# Fitting a helical minibinder to a polar patch on TMA16

A surface rich in glutamine, glutamate and serine poses a chemical problem: water already satisfies those side chains, and a binder has to compensate for the water it displaces. The site on translation machinery-associated protein 16 (TMA16) from Trichoplax was such a surface, helical and largely polar, with a leucine near its middle.

Target sequence: MPKIKLLGNKSKKALHPYSRKAAQLTKEVHRVERVNKGKAERANVVITNAKKLRWFQQQLDPDVTVYTKSQLCQLIELYLERFNTELEEIANLKKLGRKLDSKASREGNIQLILEQERQQYSSSGFEAPDLTREENLKKFREWNGDLKGLPNVVTCKFYEKDKLDN

Starting binder, 68 residues forming two helices joined by a loop: SEIIRALEREVRSLERDIRNVLRQGRITAKEFLPPAGKARYARLVRKHVRNLRRMIRDIRAEIRRRRQ

The predicted pose of the binder on its target:
């Protein structure tokens, strides 16, 4: 599908009402496309965050009322390894000479996800549920995993260097 | 044929993947990565896009062979 060239504004000649109406319609189409892309991006972020939080929730020890920063970092490191089985499966298929286009695309996407997450953990901060405060952990256990309750889950940034703290 | 249509669907899927990888890759590098990691991440994005483009070329060659 050819892309409408909306990025370059031509000279500001307002010669005819038809020309202005055509320009206005083009701007409106471009605006609607930006809004729809923005809605889809926000929905994907919410869904991705919910999946991450459900994963952490599934790892919780029911007998623990509070985690240390070191223990939470151990969970984060386990989370960063979540694709290992799938990556091994893809590697094994490659050894058998199977060219699986969908698996090659999946592997590349996984590598990009993991690179971002590793850099967040090592440097800019990895967003994880705050298991290090008893009140926040209690709220997190009570979350039923749905999107409506997601804003009530308390998250903080954690760093690889936090393994040295308690 | 159904095989050709399936291959054409895969090409369209890969083209969408390329657009998404490039857009998300730019956002990630600009908004979410420290300066020291941006170059490594950009290399991975380019490697992935090159691989996707190779896959598209291979599929399009297969479509041409089947139409002969």
């Amino acid at each position: 599908m050819p892309k409408i060239k909306l990025l370059g504004n031509k000279s500001k000649k307002a010669l005819h009402p038809y020309s202005r109406k055509a320009a206005q319609l083009t701007k409106e189409v471009h605006r609607v496309e930006r809004v729809n892309k923005g809605k889809a991006e926000r929905a994907n972020v919410v869904i991705t965050n919910a999946k991450k939080l459900r994963w952490f929730q599934q790892q919780l020890d029911p007998d623990v009322t509070v985690y240390t920063k070191s223990q939470l970092c151990q969970l984060i490191e386990l989370y960063l390894e979540r694709f290992n089985t799938e990556l091994e499966e893809i590697a094994n298929l490659k050894k058998l000479g199977r060219k699986l286009d969908s698996k090659a695309s999946r592997e590349g996407n996984i590598q990009l996800i993991l690179e971002q997450e590793r850099q967040q953990y090592s440097s800019s901060g990895f967003e994880a549920p705050d298991l290090t405060r008893e009140e926040n952990l209690k709220k997190f256990r009570e979350w039923n995993g749905d999107l409506k309750g997601l804003p009530n889950v308390v998250t903080c940034k954690f760093y690889e260097k936090d393994k040295l703290d308690n | 044929s159904e095989i050709i249509r399936a291959l054409e669907r895969e090409v369209r899927s890969l083209e969408r993947d390329i657009r998404n990888v490039l857009r998300q890759g730019r956002i990630t590098a600009k908004e979410f990565l420290p300066p020291a990691g941006k170059a490594r991440y950009a290399r991975l994005v380019r490697k992935h896009v090159r691989n996707l483009r190779r896959m598209i070329r291979d599929i399009r060659a297969e479509i041409r062979r089947r139409r002969q």

All structures here were modeled, and all binding outcomes were predicted from those models rather than measured. In each trial, a script made replacements in the template, meaning the best binder so far.

## Helix 2 and its neighbors

Trial 1 changed proline 34 to histidine, tyrosine 41 to histidine and valine 45 to glutamate, and ranked far worse. The loop's Pro34 had rested against target Ser123, while Tyr41 and Val45 on helix 2 had covered target Leu112. The variant could not be placed reliably. A charge beside that leucine may have been costly, but no replacement was tested alone.

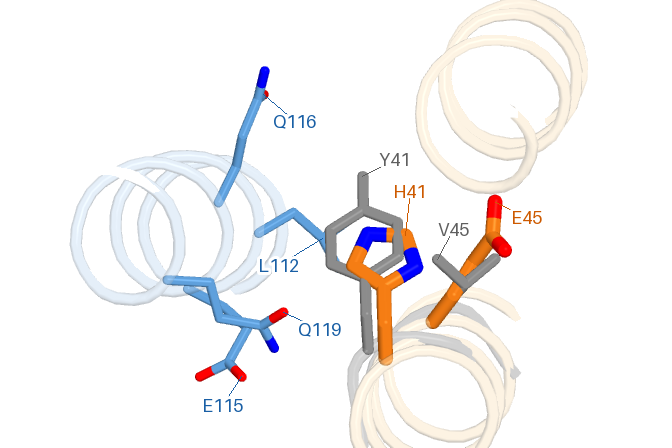
Tyrosine 41 to histidine and valine 45 to glutamate, overlaid on the earlier pose, with old side chains gray, new ones orange, and target Leu112, Glu115, Gln116 and Gln119 blue. Here and below, any dashes link polar atoms that lie close in one sampled model; the text follows the consensus of the predictions, so the two can differ.

In trial 2, arginine 23 to leucine and leucine 44 to phenylalanine were predicted to diminish binding sharply. On helix 1, Arg23 had formed a salt bridge with target Glu41, and on helix 2, Leu44 had lain against target Glu115. No dependable pose emerged. Leucine could not keep the bridge, and the rigid phenylalanine ring may have fitted poorly.

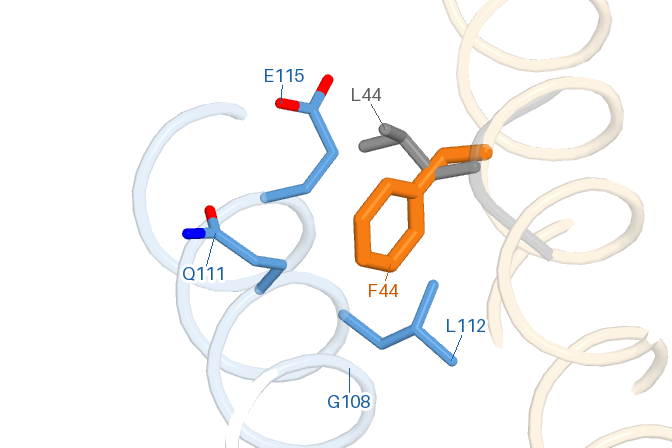
Leucine 44 to phenylalanine, overlaid on the earlier pose near target Gln111, Leu112 and Glu115.

Aspartate 17 to leucine, histidine 48 to threonine and methionine 55 to asparagine made trial 3 a much poorer predicted binder. Asp17 on helix 1 had hydrogen-bonded to target Ser105. On helix 2, His48 had covered target Ser105 and Gly108 while bonding to Asn109, and Met55 had met target Asp101. The new arrangement was uncertain, but leucine offered no side-chain hydrogen bond, and threonine probably lacked histidine's reach.

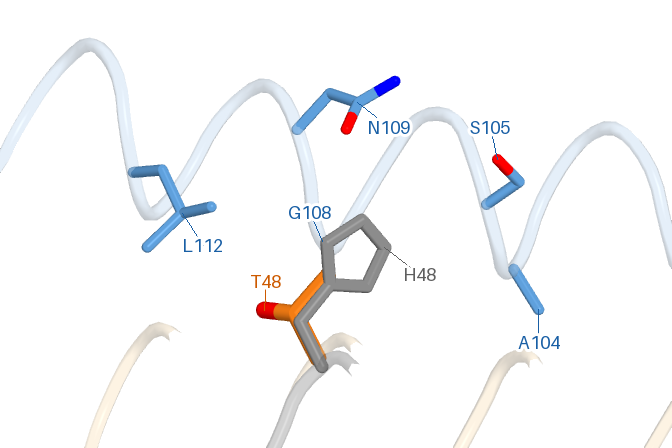
Histidine 48 to threonine, overlaid on the earlier pose near target Ser105, Gly108 and Asn109.

Trial 4 combined leucine 44 to tyrosine, valine 45 to tyrosine and histidine 48 to serine, and also ranked far worse. The original residues had touched target Glu115, Leu112 and the Gly108 region, respectively. With no trustworthy pose, one could only infer that the tyrosines crowded the interface or that serine left a gap over the glycine.

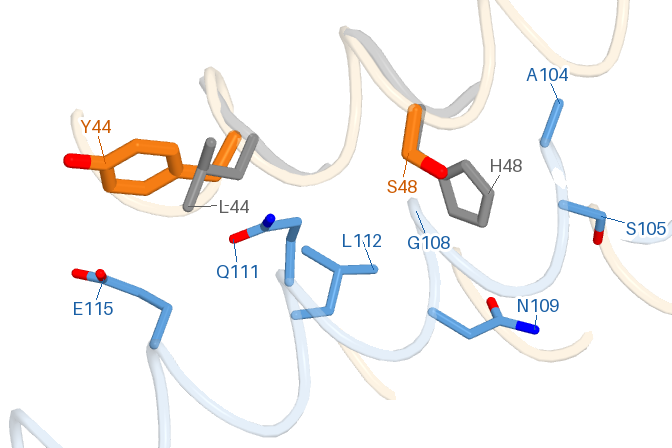
Histidine 48 to serine and leucine 44 to tyrosine, overlaid on the earlier pose near target Gly108, Asn109 and Glu115.

## The loop and the target's glutamines

Trial 5 changed glutamate 15 to glutamine, leucine 33 to isoleucine and methionine 55 to isoleucine, and was predicted to boost binding. Position 15 on helix 1 had no lasting contact either way, and Ile33 kept leucine's packing against target Gln116 and Gln119. Ile55 only grazed target Ala104 instead of meeting Asp101, and binder Gly37 lost its backbone hydrogen bond to target Gln119. These contacts did not explain the gain. All three replacements entered the template.

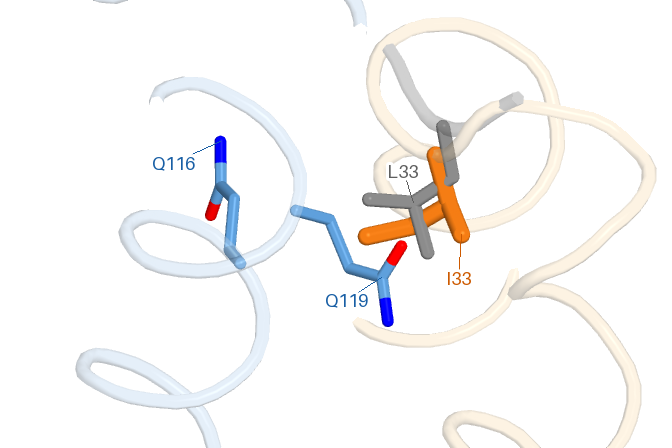
Leucine 33 to isoleucine beside target Gln116 and Gln119.

With proline 34 to alanine and leucine 52 to alanine, trial 6 ranked far worse. Pro34 had contacted target Ser123, and Leu52 on helix 2 had leaned on target Ser105. The variant's placement was unresolved. Alanine may have loosened the loop, left the serine uncovered, or both.

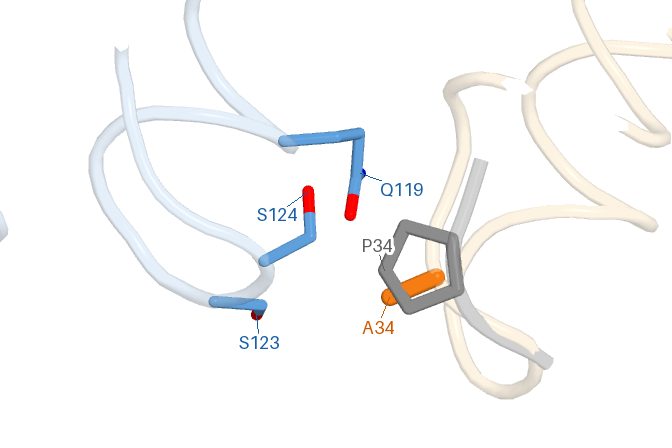
Proline 34 to alanine, overlaid on the earlier pose near target Gln119, Ser123 and Ser124.

Trial 7 introduced phenylalanine 32 to tyrosine, arginine 40 to histidine and asparagine 51 to methionine, giving a much poorer predicted binder. The loop's Phe32 had lain against target Gln116. On helix 2, Arg40 had formed a salt bridge with target Glu115, and Asn51 had brushed target Ala104. No reliable complex emerged, though a shorter, mostly neutral histidine seemed unlikely to preserve the bridge.

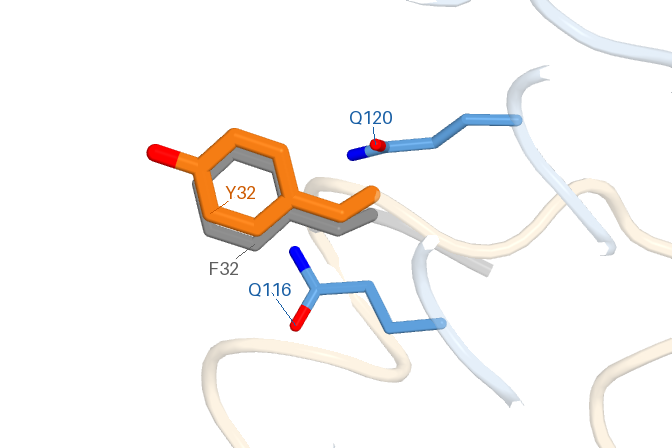
Phenylalanine 32 to tyrosine beside target Gln116 and Gln120.

Arginine 23 to glutamate, phenylalanine 32 to leucine and leucine 52 to alanine were predicted to diminish binding greatly in trial 8. Arg23 had paired with target Glu41 despite lying near target Lys37, so reversing its charge may have traded one repulsion for another while breaking the pair. The other replacements shrank side chains that had covered target Gln116 and Ser105. The pose was too uncertain to say more.

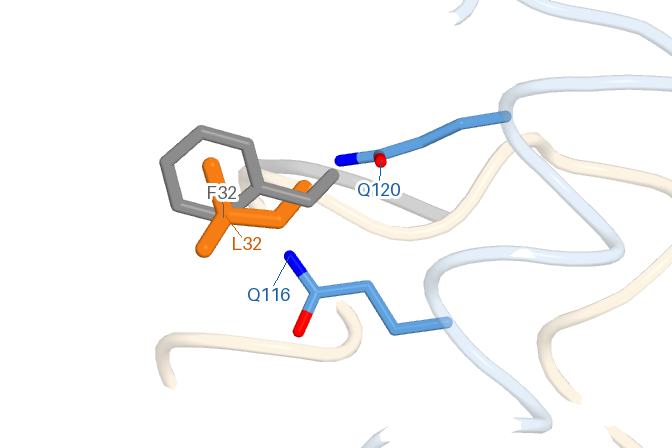
Phenylalanine 32 to leucine, overlaid on the earlier pose near target Gln116 and Gln120.

Trial 9 changed phenylalanine 32 to threonine, isoleucine 33 to histidine and proline 34 to serine, and ranked worse. The loop's packing against target Gln116, Gln119 and Ser123 dwindled to a light touch of His33 on Ser123. The binder shifted, gaining contacts that included a salt bridge from Arg54 to target Asp101, but losing Asp17's bond to target Ser105. The gains apparently fell short of the losses.

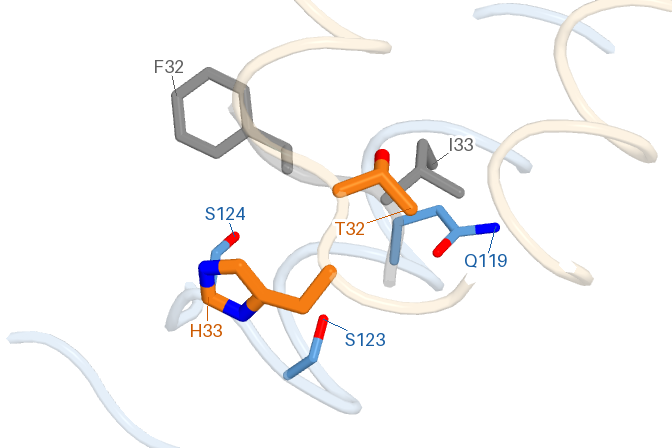
Isoleucine 33 to histidine and phenylalanine 32 to threonine near target Gln119, Ser123 and Ser124, with the old binder overlaid on the new pose.

## Around target Asn109 and Leu112

In trial 10, aspartate 17 to asparagine, phenylalanine 32 to lysine and aspartate 58 to asparagine produced a better predicted binder. Position 17 switched its hydrogen bond from target Ser105 to Asn109, a plausible match because amides both donate and accept. Lys32 gave up the contact with target Gln116, and Asn58 on helix 2 now grazed target Asp101.

The pose shifted too. Binder Val21 took over from Val45 against target Leu112, and Tyr41 reached target Gln116 as Thr28 and Ile33 left it. Removing negative charge near an acidic target residue may also have helped. The three replacements were carried forward together.

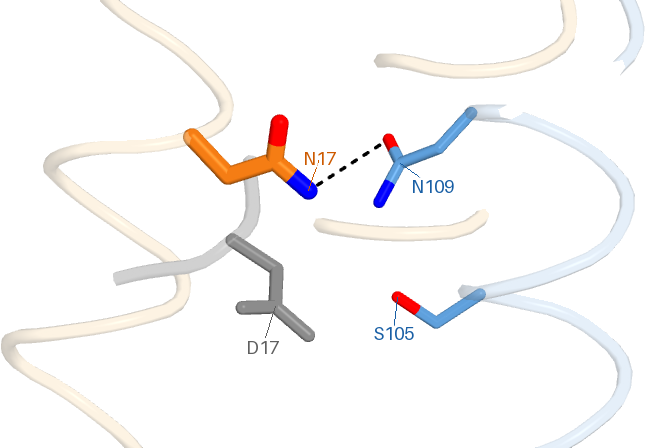
Aspartate 17 to asparagine beside target Ser105 and Asn109.

Trial 11, valine 11 to isoleucine with valine 45 to alanine, ranked better and became the template. Position 11 on helix 1 made no persistent contact, and position 45 only skimmed target Leu112 before and after. The contacts offered no explanation, although alanine's preference for helices might have contributed.

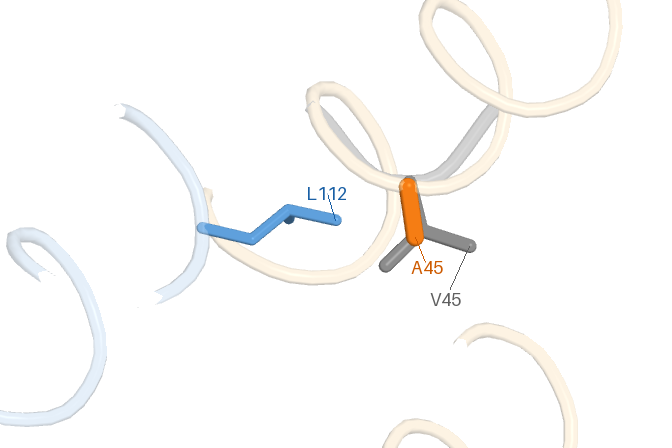
Valine 45 to alanine beside target Leu112.

Proline 34 to alanine and alanine 45 to isoleucine were predicted to diminish binding steeply in trial 12. Position 34 lost its faint contacts with target Gln119 and Ser123, while Ile45 still only skimmed target Leu112. Binder His48 lost a hydrogen bond to the backbone of target Asn109, suggesting that a looser loop or a bulkier residue 45 had disturbed the seating of helix 2.

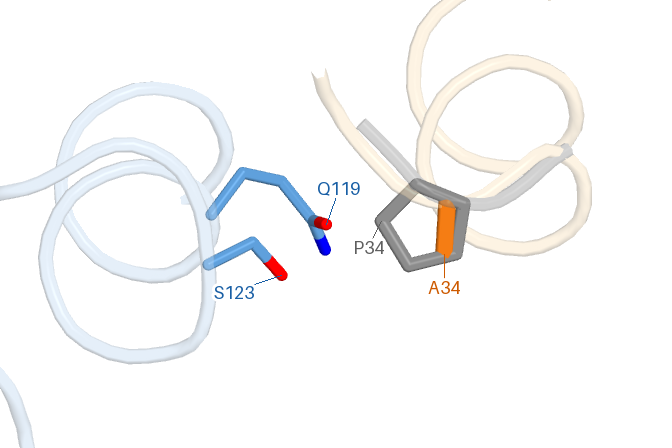
Proline 34 to alanine beside target Gln119 and Ser123.

## The two ends of the interface

Trial 13 changed asparagine 17 to aspartate, proline 34 to aspartate and isoleucine 55 to methionine, and ranked far worse. Neither aspartate held a stable contact, so position 17's bond to target Asn109 disappeared. Met55 reached target Ser105 as well as Asp101, but Leu52 left that serine, Ile33 left target Gln119, and His48 lost its bond to the target backbone. Restoring two starting residues thus came with scattered losses, though the missing proline could equally have been responsible.

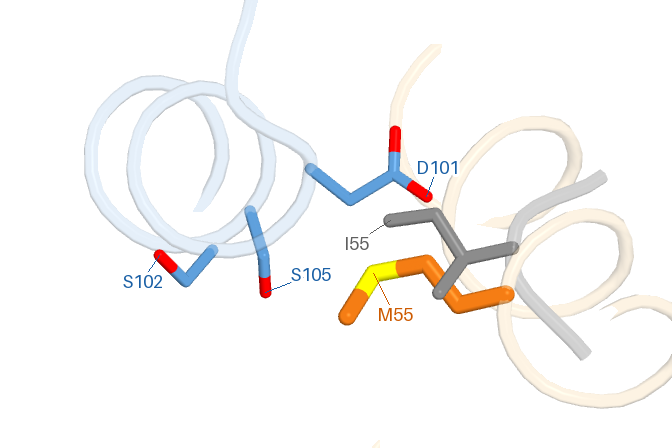
Isoleucine 55 to methionine beside target Asp101, Ser102 and Ser105.

Isoleucine 33 to leucine, proline 34 to aspartate and leucine 52 to alanine made trial 14 a far poorer predicted binder. The loop pair had met target Gln119 and Ser123, and Leu52 had covered target Ser105. The variant found no convincing pose, perhaps because distant supports were disturbed at once.

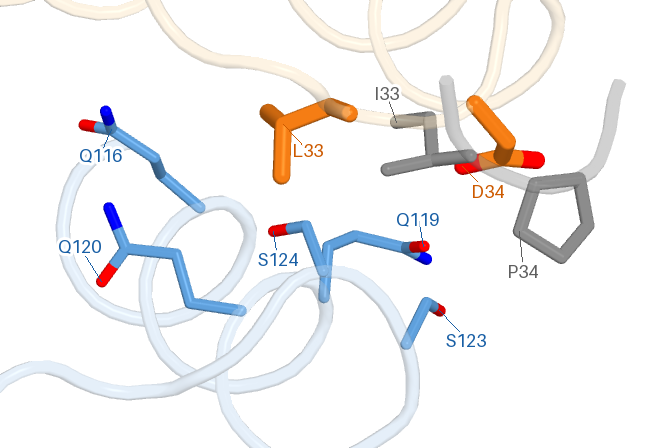
Isoleucine 33 to leucine and proline 34 to aspartate near target Gln116, Gln119 and Ser123.

## Target Glu115 and the periphery

Trial 15 combined tyrosine 41 to phenylalanine, leucine 44 to valine and leucine 52 to isoleucine, and ranked far worse. Phe41 retained tyrosine's partners, and Val44 added target Gln111 and Leu112 to Glu115. However, Ile52 lost target Ser105, and His48 came away from target Leu112. Branching close to the backbone may have suited this helix poorly, even though the replacements looked conservative.

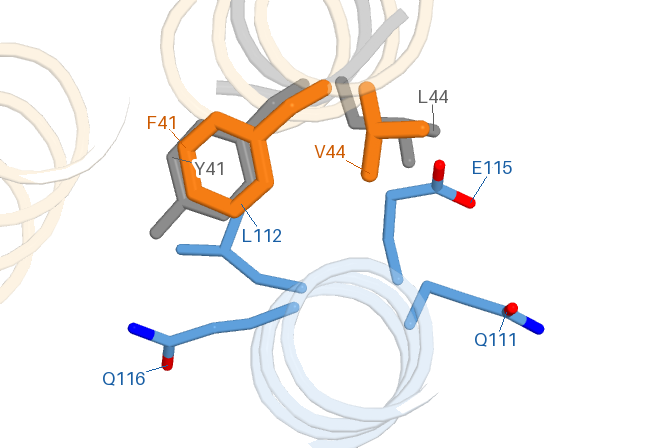
Tyrosine 41 to phenylalanine and leucine 44 to valine beside target Gln111, Leu112, Glu115 and Gln116.

In trial 16, glutamate 31 to glutamine, isoleucine 59 to threonine and arginine 66 to leucine left predicted binding about the same. Loop position 31 still brushed target Gln116, and positions 59 and 66 on helix 2 had no regular target partners, consistent with peripheral roles. The template was kept.

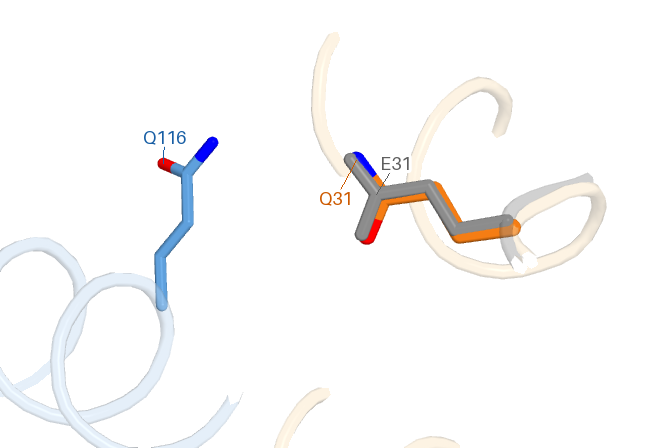
Glutamate 31 to glutamine beside target Gln116.

Asparagine 17 to lysine, glutamate 31 to proline and leucine 44 to glutamate were predicted to diminish binding severely in trial 17. The old residues had bonded to target Asn109, brushed Gln116 and lain against Glu115, respectively. The new pose was unreliable. Glu44 may have repelled target Glu115, lysine could not mimic an amide, and proline may have distorted the loop.

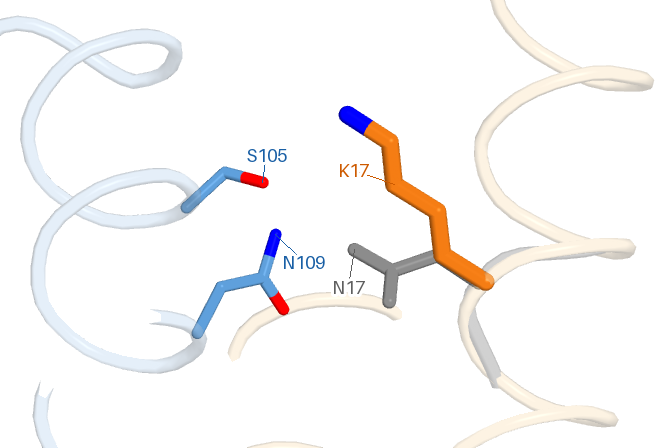
Asparagine 17 to lysine, overlaid on the earlier pose near target Ser105 and Asn109.

Trial 18 changed arginine 23 to phenylalanine, arginine 40 to glutamine and leucine 52 to lysine, yielding a much poorer predicted binder. Phe23 lay against the target's Glu41 and Val45, Gln40 hydrogen-bonded to target Glu115, and Lys52 bonded to target Ser105 and Asn109. Yet the arginines' salt bridges vanished, as did Asn17's bond to target Asn109 and His48's bond to its backbone. The new hydrogen bonds apparently could not repay those losses.

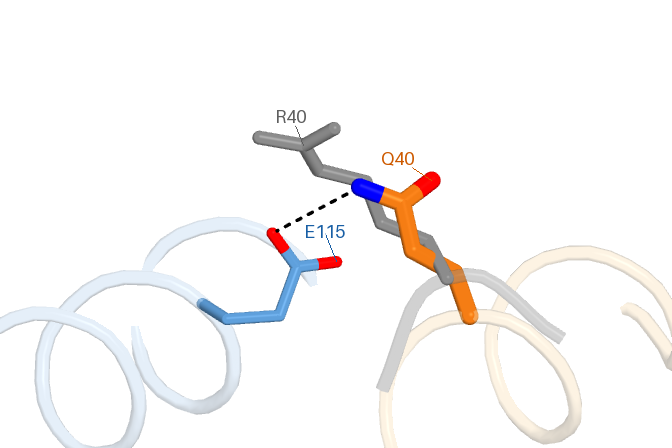
Arginine 40 to glutamine beside target Glu115.

With isoleucine 3 to glutamate, leucine 44 to methionine and arginine 66 to leucine, trial 19 ranked better and became the template. Where Leu44 had met target Glu115, Met44 spread across Gln111, Leu112 and Glu115. Valine had reached the same partners in a poorly ranked variant, so any benefit may have come from methionine's flexible, unbranched shape. Positions 3 and 66, near the chain's ends, made no lasting target contact, but their contribution could not be excluded.

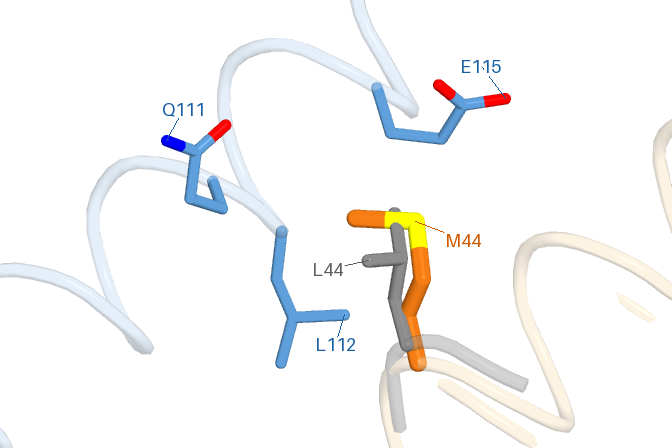
Leucine 44 to methionine beside target Gln111, Leu112 and Glu115.

## The whole interface

The design from trial 19 was the best overall, ranking far better than the start, with a confidently predicted interface.

Final sequence: SEEIRALEREIRSLQRNIRNVLRQGRITAKEKIPPAGKARYARMARKHVRNLRRIIRNIRAEIRRLRQ

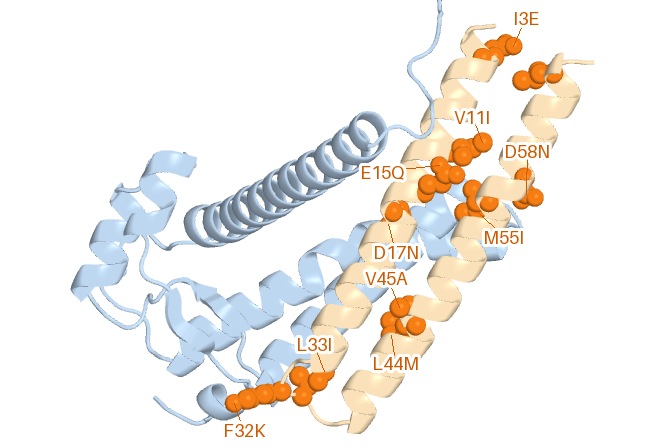
The final complex, with the target pale blue, the binder pale orange, and side chains that differ from the start as orange spheres.

The predictions favored a binder that surrounded target Leu112 with the nonpolar surfaces of Val21, Tyr41 and a flexible Met44, with a small Ala45 alongside. Next to these, the His48 ring covered target Gly108 and joined the neutral amide of Asn17 in bonding to target Asn109. Binder Arg23, Arg40 and Arg54 paired with target Glu41, Glu115 and Asp101. Aliphatic side chains held the ends: Leu52 and Ile55 against target Ser105 and Asp101, and Ile33, beside Pro34, against target Gln119, Ser123 and Ser124.

The predictions disfavored variants that replaced Pro34, His48 or Leu52, removed Arg23 or Arg40, or put acidic or aromatic side chains at binder positions 44 and 45. Because replacements always came in groups, each of these preferences remained an inference.